Substitutions in a Nanobody Against tRNA-Specific Adenosine Deaminase

The target, tRNA-specific adenosine deaminase: MSIQQSNSDQKNIDSFYMLRCLELAQKAFQQQEVPVGAIVVDHSNNSIIAEAYNLRETHNNATAHAELIAISNACQNLARWRLTGCTLYVTLEPCFMCAGAIILARLPRVVFATFDPKAGAVGSLTNLLSDSRLNHTCEVTTGIFAEESSLLLKSFFKLRRNK

The starting nanobody, numbered sequentially along its chain: QVQLVESGGGLVQAGGSLRLSCAASGFTISNNNTYWYRQAPGKEREWVAAIFFIIGTTRYADSVKGRFTISRDNAKNTVYLQMNSLKPEDTAVYYCNVANFANPPYIPDYWGQGTQVTVSA

The two are predicted to dock like this:
């Protein structure tokens, strides 16, 4: 009758994986990186095939975002560039660069915890994942652990501002 | 060696209470996120409760919010789960989990062997 049971099961699954992303975000925090974590999950066997966190400062690399590293590693681990059948989980709304990577990788679904009003390209500044002019669109879910992700980010920037 | 040992499970009637304990050895829980998960027969393991170390908050799954409380005693290196107003749906093996932050990109999580909770109607 209702899709309610499927939605409840999906929320449990998404919460399970978003907790892993928050762990990765905490690792970034402890290494003086913007606390963003990301994973790619393969639904064929419900396994995490890539994990990453922000490494921009550590690697002196402007593009070393959690999402981009996770997507790149997932493609390498699956030996293909299309990430069909996969979901990207990330603690922060993807920026323009990472939204482009999601499109190029043909990711069918992205879950992010909290919005990025300054740089987000999946609902804040624009939504690249729903632009019909592109040859790929992506199902987007947000809000799971949003407050925790937001608090972690706020704690990080407060610490930097007060130093 | 790192170990997590859960205890406090058992059989309880619906509406009752149990307090689960998770004693850690070989590392200090105070600088780590700590979690409780559960797995009912034939179902996937689901998250139940968390303590987030850096932001200092607790969070609960919707199914247990208001009934369960996670806490820890840093002096005893122990995490607790107080479970009140138990329902038959809470029947599961309960696991505690602590993520190790020693090295990127991934360090294996530490899991206990679990403790059975059975709630009779």
């Amino acid at each position: 009758m209702s899709i309610q049971q499927s939605n409840s099961d999906q929320k449990n699954i998404d919460s399970f994986y978003m907790l892993r992303c928050l762990e990765l975000a905490q690792k970034a925090f402890q290494q003086q990186e913007v606390p963003v974590g990301a994973i790619v999950v393969d639904h064929s066997n419900n396994s995490i095939i890539a994990e990453a966190y922000n490494l921009r400062e550590t690697h002196n690399n402007a593009t070393a975002h959690a999402e981009l590293i996770a997507i790149s590693n997932a493609c390498q681990n699956l030996a293909r560039w299309r990430l069909t059948g996969c979901t990207l989980y990330v603690t922060l709304e993807p920026c323009f660069m990472c939204a482009g990577a999601i499109i190029l990788a043909r990711l069918p679904r992205v879950v992010f915890a909290t919005f990025d009003p300054k740089a987000g390209a999946v609902g804040s500044l624009t939504n690249l994942l729903s632009d019909s002019r592109l040859n790929h669109t992506c199902e987007v879910t947000t809000g799971i652990f949003a407050e925790e992700s937001s608090l972690l980010l706020k704690s990080f920037f407060k610490l930097r501002r007060n130093k | 060696q790192v170990q997590l040992v859960e205890s406090g499970g058992g059989l309880v009637q619906a509406g009752g209470s149990l307090r689960l304990s998770c004693a850690a050895s070989g590392f200090t829980i105070s600088n780590n996120n700590t979690y409780w998960y559960r797995q009912a027969p034939g179902k996937e393991r689901e998250w139940v409760a968390a303590i987030f170390f850096i932001i200092g908050t607790t969070r609960y799954a919707d199914s247990v919010k208001g009934r369960f409380t996670i806490s820890r005693d840093n002096a005893k290196n122990t995490v607790y789960l107080q479970m009140n107003s138990l329902k038959p749906e809470d029947t599961a093996v309960y696991y505690c989990n602590v993520a190790n932050f020693a090295n990127p990109p991934y360090i294996p999580d530490y899991w206990g062997q679990g403790t059975q909770v059975t709630v009779s109607a």

All structures and binding outcomes described here were computed, and none was measured.

Candidate 1. In the binder's CDR2, the substitutions were Ile54 to Gln and Ile55 to Thr. Ile54 had rested against target Gln26, Phe29 and Leu152, and Ile55 against Glu148, Leu151 and Leu152. Predicted binding was greatly reduced. No reliable complex emerged, possibly because polar side chains suited this largely hydrophobic patch poorly. The starting sequence remained the working design.

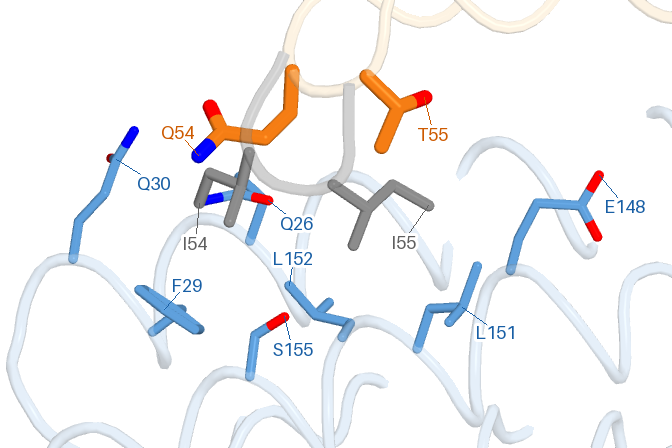
Binder Ile54 to Gln and Ile55 to Thr, with old side chains in gray, new ones in orange, and target residues including Phe29, Leu151 and Leu152 in blue. The close-ups each come from a single predicted structure, whose polar contacts are dashed; a bond that most other predictions lack is treated as absent in the text.

Candidate 2. Asn33 to Tyr in CDR1 was paired with Tyr106 to Asp in CDR3. Asn33 had hydrogen-bonded to target Glu23 and Gln26, while Tyr106 had no consistent partner. The result was a large predicted loss. The binder could not be placed with confidence, leaving no contacts to explain it.

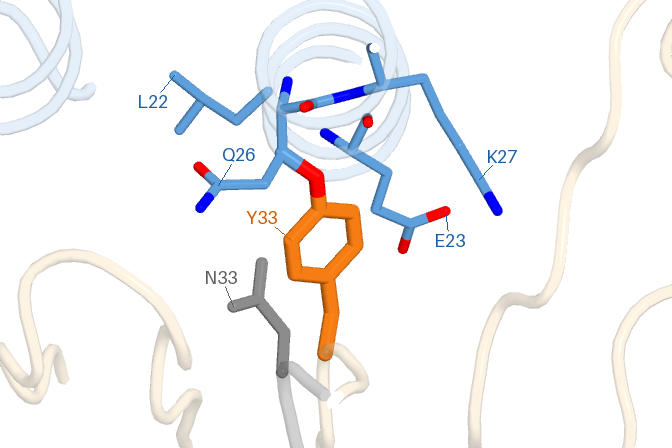
Binder Asn33 to Tyr, with target Leu22, Glu23, Gln26 and Lys27.

Candidate 3. CDR3 received Pro104 to Arg and Asp109 to His. Pro104 had grazed target Gln31, and Asp109 had formed a salt bridge with target Arg20. Predicted binding was greatly improved, and this became the working design. Arg104 lay against Gln31, and His109 hydrogen-bonded to target Glu23. The backbone of binder Asn103 gained a bond to target Lys27, and binder Ile107 met Glu23, although Asn33 lost both its hydrogen bonds. The pair may have seated CDR3 better along the target helix, partly by removing a negative charge near Glu23.

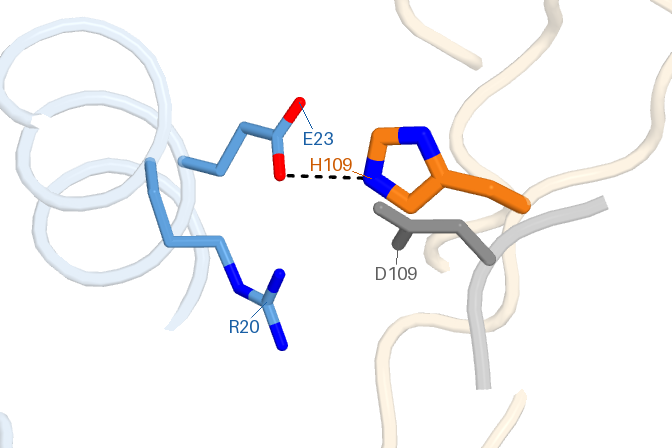
Binder Asp109 to His, with target Arg20 and Glu23.

Candidate 4. The same positions changed again, Arg104 to Leu and His109 to Lys, replacing the partners of target Gln31 and Glu23. This candidate was inferior to the working design by the score. Leu104 contacted target Lys27 and Gln30, and Lys109 formed a salt bridge with Glu23. Lys27 lost its bonds to the backbones of binder Phe101 and Asn103 while gaining one to Pro105, a rearrangement that may have cost more than the salt bridge supplied.

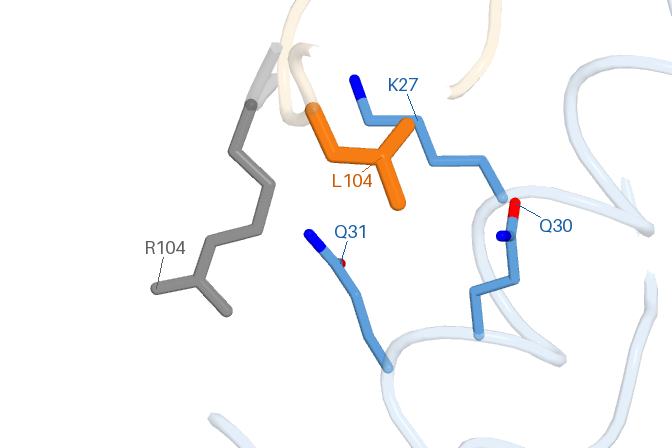
Binder Arg104 to Leu, with target Lys27, Gln30 and Gln31.

Candidate 5. Phe52 to Val and Ile55 to Tyr altered CDR2. Phe52 had sat against target Leu19, Leu22, Phe145 and Glu148, and Ile55 against Glu148, Leu151 and Leu152. The predicted effect was strongly negative. No dependable binding arrangement was found. Shrinking one side chain while enlarging its neighbor may have spoiled a close hydrophobic fit.

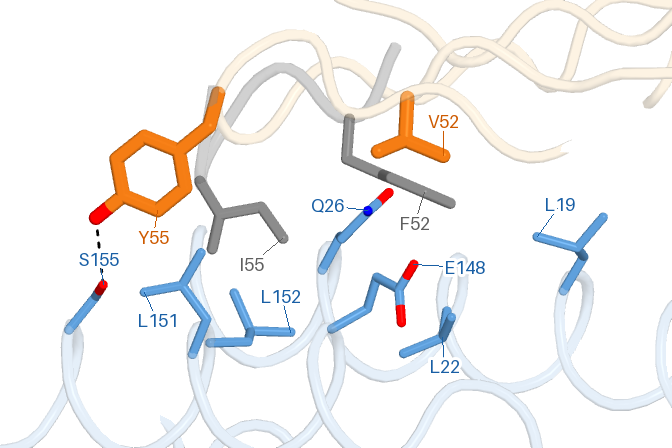
Binder Phe52 to Val and Ile55 to Tyr, with target Leu19, Leu22, Glu148, Leu151 and Leu152.

Candidate 6. Phe52 to Trp and Ile55 to Val changed the same two residues, which had covered the target leucines around Glu148. A large predicted loss followed. Trp52 reached target Gln26 and Leu152 but lacked the contacts with Leu19 and Phe145, while Val55 moved to target Phe29. Binder Ile54 also left Gln26 and Leu152. The loop appeared displaced, suggesting that shape mattered here as well as hydrophobicity.

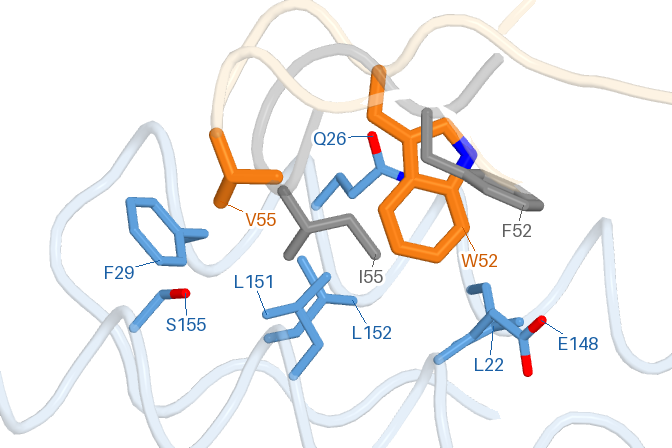
Binder Phe52 to Trp and Ile55 to Val, with target Leu22, Gln26, Phe29, Glu148 and Leu152.

Candidate 7. Ile54 to Val accompanied Phe101 to Lys. Ile54 had touched target Gln26, Phe29 and Leu152, while Phe101 in CDR3 had spanned target Glu23, Gln26, Lys27 and Gln30. Predicted binding was sharply reduced. Val54 kept the same partners, but Lys101 only brushed Lys27, and binder Asn103 and His109 lost their hydrogen bonds. Lost packing and a positive charge beside Lys27 were plausible causes, although Val54 may have contributed.

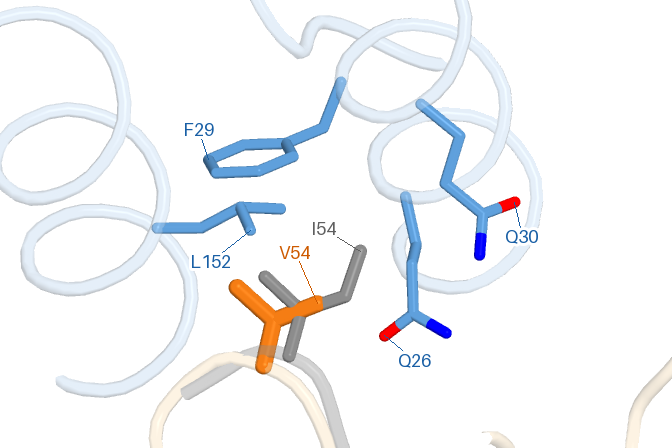
Binder Ile54 to Val, with target Gln26, Phe29, Gln30 and Leu152.

Candidate 8. The substitutions were Phe53 to Leu and Phe101 to Ile. Phe53 in CDR2 had skimmed target Gln26 and Gln30, whereas Phe101 had lain along the helix from Glu23 to Gln30. Predicted binding was essentially unchanged, and neither substitution was kept. Ile101 preserved most of the packing and the backbone bond to target Lys27, and the backbones of binder Leu53 and Ile54 bonded to Gln26. An aromatic ring therefore seemed dispensable at position 101.

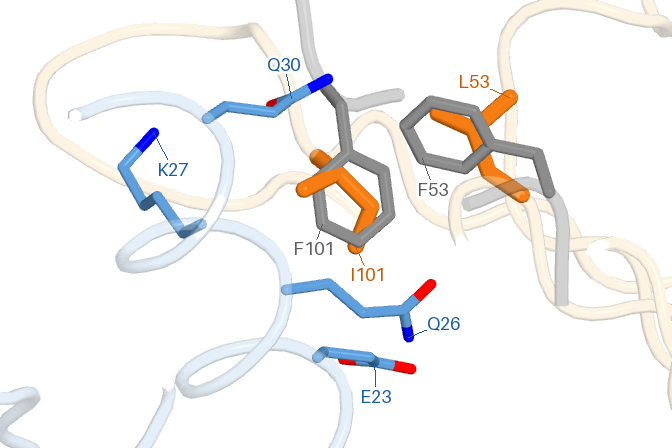
Binder Phe101 to Ile and Phe53 to Leu, with target Glu23, Gln26, Lys27 and Gln30.

Candidate 9. Arg59 to Asn in CDR2 came with Pro105 to Asp in CDR3. Arg59 had contacted target Phe145 and formed a salt bridge with Glu148, while Pro105 had scarcely reached target Tyr53. There was a predicted gain, and both substitutions entered the working design. Asn59 kept both partners, now hydrogen-bonding to Glu148, and Asp105 made no lasting contact. Binder Asn33 regained its bond to target Gln26, and the Arg104 backbone bonded to target Gln31. The benefit may thus have been indirect, and could have come from either substitution.

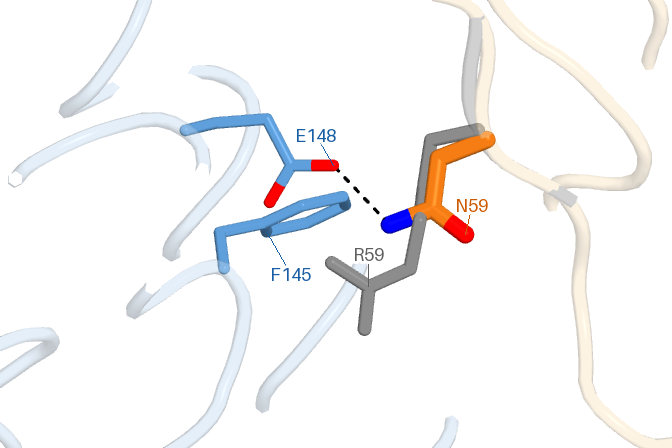
Binder Arg59 to Asn, with target Phe145 and Glu148.

Candidate 10. CDR3 was given Arg104 to Lys and Tyr106 to Leu. Arg104 had bonded to target Gln31 through its backbone, and Tyr106 had lightly touched target Lys27. The predicted effect was about neutral, so the working design stood. Both contacts persisted, as was reasonable for a backbone bond and a marginal contact that depended little on the side chains.

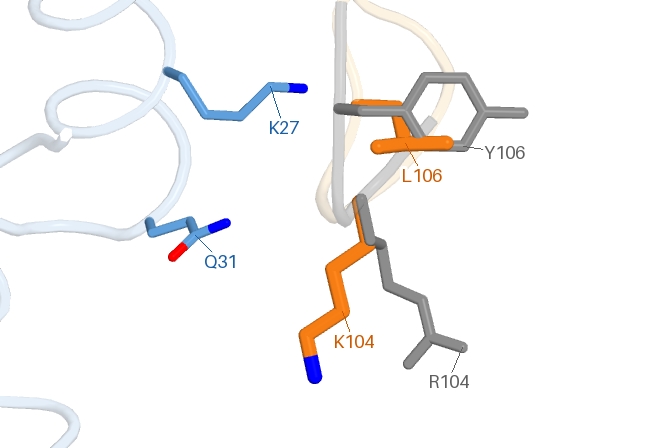
Binder Arg104 to Lys and Tyr106 to Leu, with target Lys27 and Gln31.

Candidate 11. Phe101 to Asp and Ile107 to Asp were made together in CDR3. Phe101 had covered target Glu23, Gln26, Lys27 and Gln30, and Ile107 had leaned on Glu23, Leu24 and Lys27. By the score, the candidate was far inferior. Asp101 had no stable partner, and Asp107 exchanged its packing for a salt bridge with target Arg20. Short acidic side chains probably covered the helix poorly and may have been repelled by Glu23.

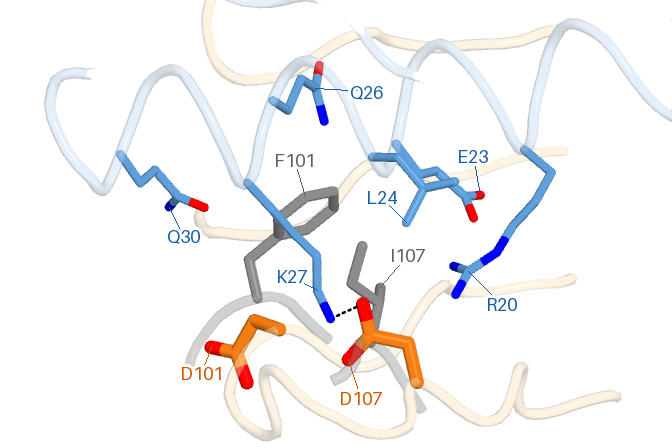
Binder Phe101 to Asp and Ile107 to Asp, with target Arg20, Glu23, Leu24 and Lys27.

Candidate 12. Asn33 to Phe was combined with the reversion Asn59 to Arg. Asn33 had bonded to target Gln26, and Asn59 had contacted target Phe145 and Glu148. The predicted loss was large. Phe33 pressed against target Leu22, Glu23 and Gln26, Arg59 restored its salt bridge, and binder Phe101 lost its packing against target Lys27. Bulk at position 33 may have disturbed CDR3, adding to any cost of the reversion.

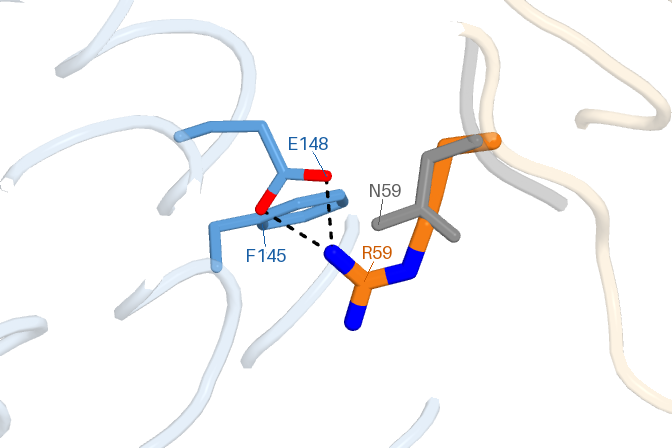
Binder Asn59 to Arg, with target Phe145 and Glu148.

Candidate 13. Asn103 to Glu and Ile107 to Glu changed CDR3. The Asn103 backbone had bonded to target Lys27, and Ile107 had touched target Glu23, Leu24 and Lys27. Predicted binding was much reduced. Glu103 kept the backbone bond, but binder Phe101 lost its own. Glu107 formed a salt bridge with target Arg20 while leaving Glu23 and Leu24. As with Asp107, the ion pair apparently did not make up for lost packing, although neither acid was tested alone.

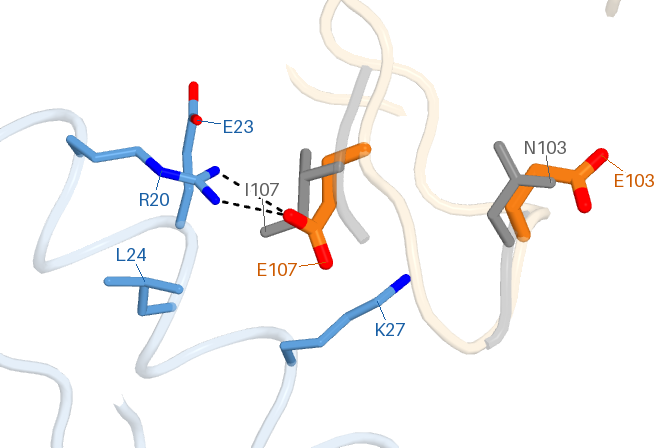
Binder Ile107 to Glu and Asn103 to Glu, with target Arg20, Glu23, Leu24 and Lys27.

Candidate 14. Asn33 to Arg was joined by Phe53 to Leu. Asn33 had hydrogen-bonded to target Gln26, and Phe53 had made glancing contact with Gln26 and Gln30. The predicted effect was strongly negative. Arg33 bonded to Gln26 and the backbone of target Leu22, Leu53 rested on Gln26, and binder Phe101 again lost packing against target Lys27. Since Leu53 had been tolerated in candidate 8, the long arginine was the likelier cause.

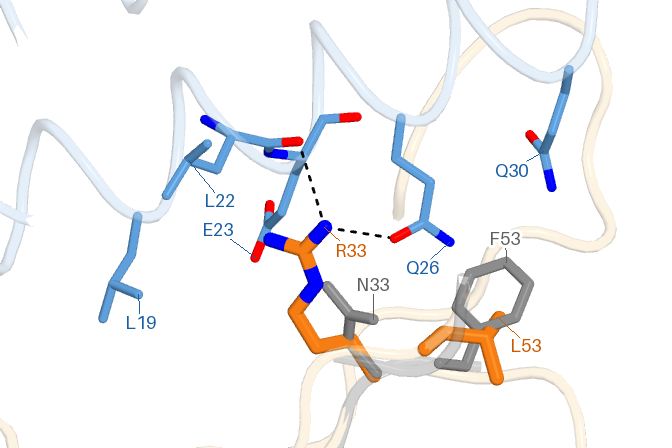
Binder Asn33 to Arg and Phe53 to Leu, with target Leu22, Glu23, Gln26 and Gln30.

Candidate 15. Thr58 to Trp in CDR2 was paired with His109 to Tyr in CDR3. Thr58 had just reached target Glu148, and His109 had bonded to target Glu23. The candidate proved far inferior by the score. Tyr109 packed against and hydrogen-bonded to target Arg20 and Glu23, while Trp58 found no regular partner. Binder Asn59 and Phe101 lost packing against target Phe145 and Lys27, respectively, suggesting that the added bulk shifted both loops.

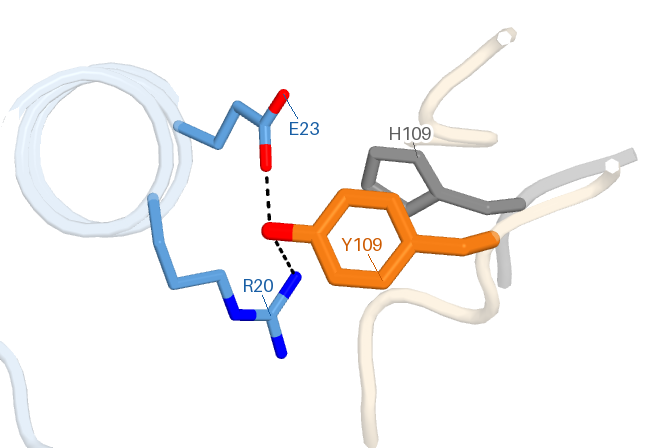
Binder His109 to Tyr, with target Arg20 and Glu23.

The best design was candidate 9, which carried Arg59 to Asn, Pro104 to Arg, Pro105 to Asp and Asp109 to His. It showed a large predicted gain over the start, and its interface was modelled with confidence.

Its sequence: QVQLVESGGGLVQAGGSLRLSCAASGFTISNNNTYWYRQAPGKEREWVAAIFFIIGTTNYADSVKGRFTISRDNAKNTVYLQMNSLKPEDTAVYYCNVANFANRDYIPHYWGQGTQVTVSA

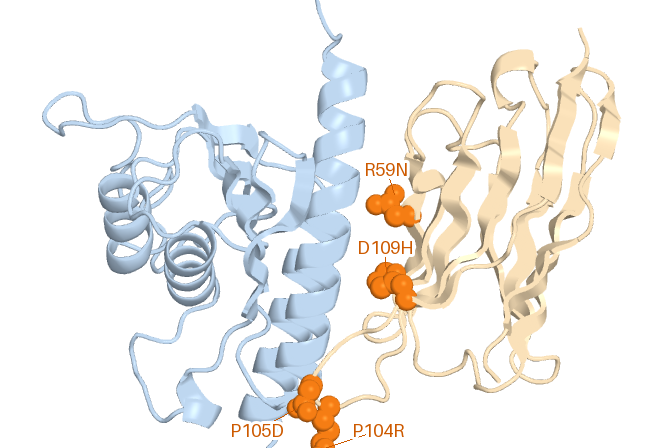
The final complex, with the target in pale blue, the binder in pale orange and the side chains that differ from the start as orange spheres.

The predictions favored a binder with closely fitted hydrophobic side chains in CDR2, where Phe52, Ile54 and Ile55 covered target Leu19, Leu22, Phe29, Phe145, Leu151 and Leu152. In CDR3 they favored Phe or Ile at 101 and Ile at 107, lying along the target helix around Glu23 and Lys27. Modest polar side chains completed the fit, with binder Asn33, Asn59 and His109 bonding to target Gln26, Glu148 and Glu23, respectively. Binder positions 103 and 104 bonded through their backbones, and 104 accepted Arg or Lys. Binder Tyr35, Tyr37, Trp47 and Asp62 also contacted the target but were never varied.

Because the substitutions came in pairs, these preferences remain inferences. The predictions disfavored bulky residues at 33, polar or resized residues across 52, 54 and 55, and charges at 101 or 107. Candidates that gained a salt bridge while giving up existing packing were consistently predicted to bind less well.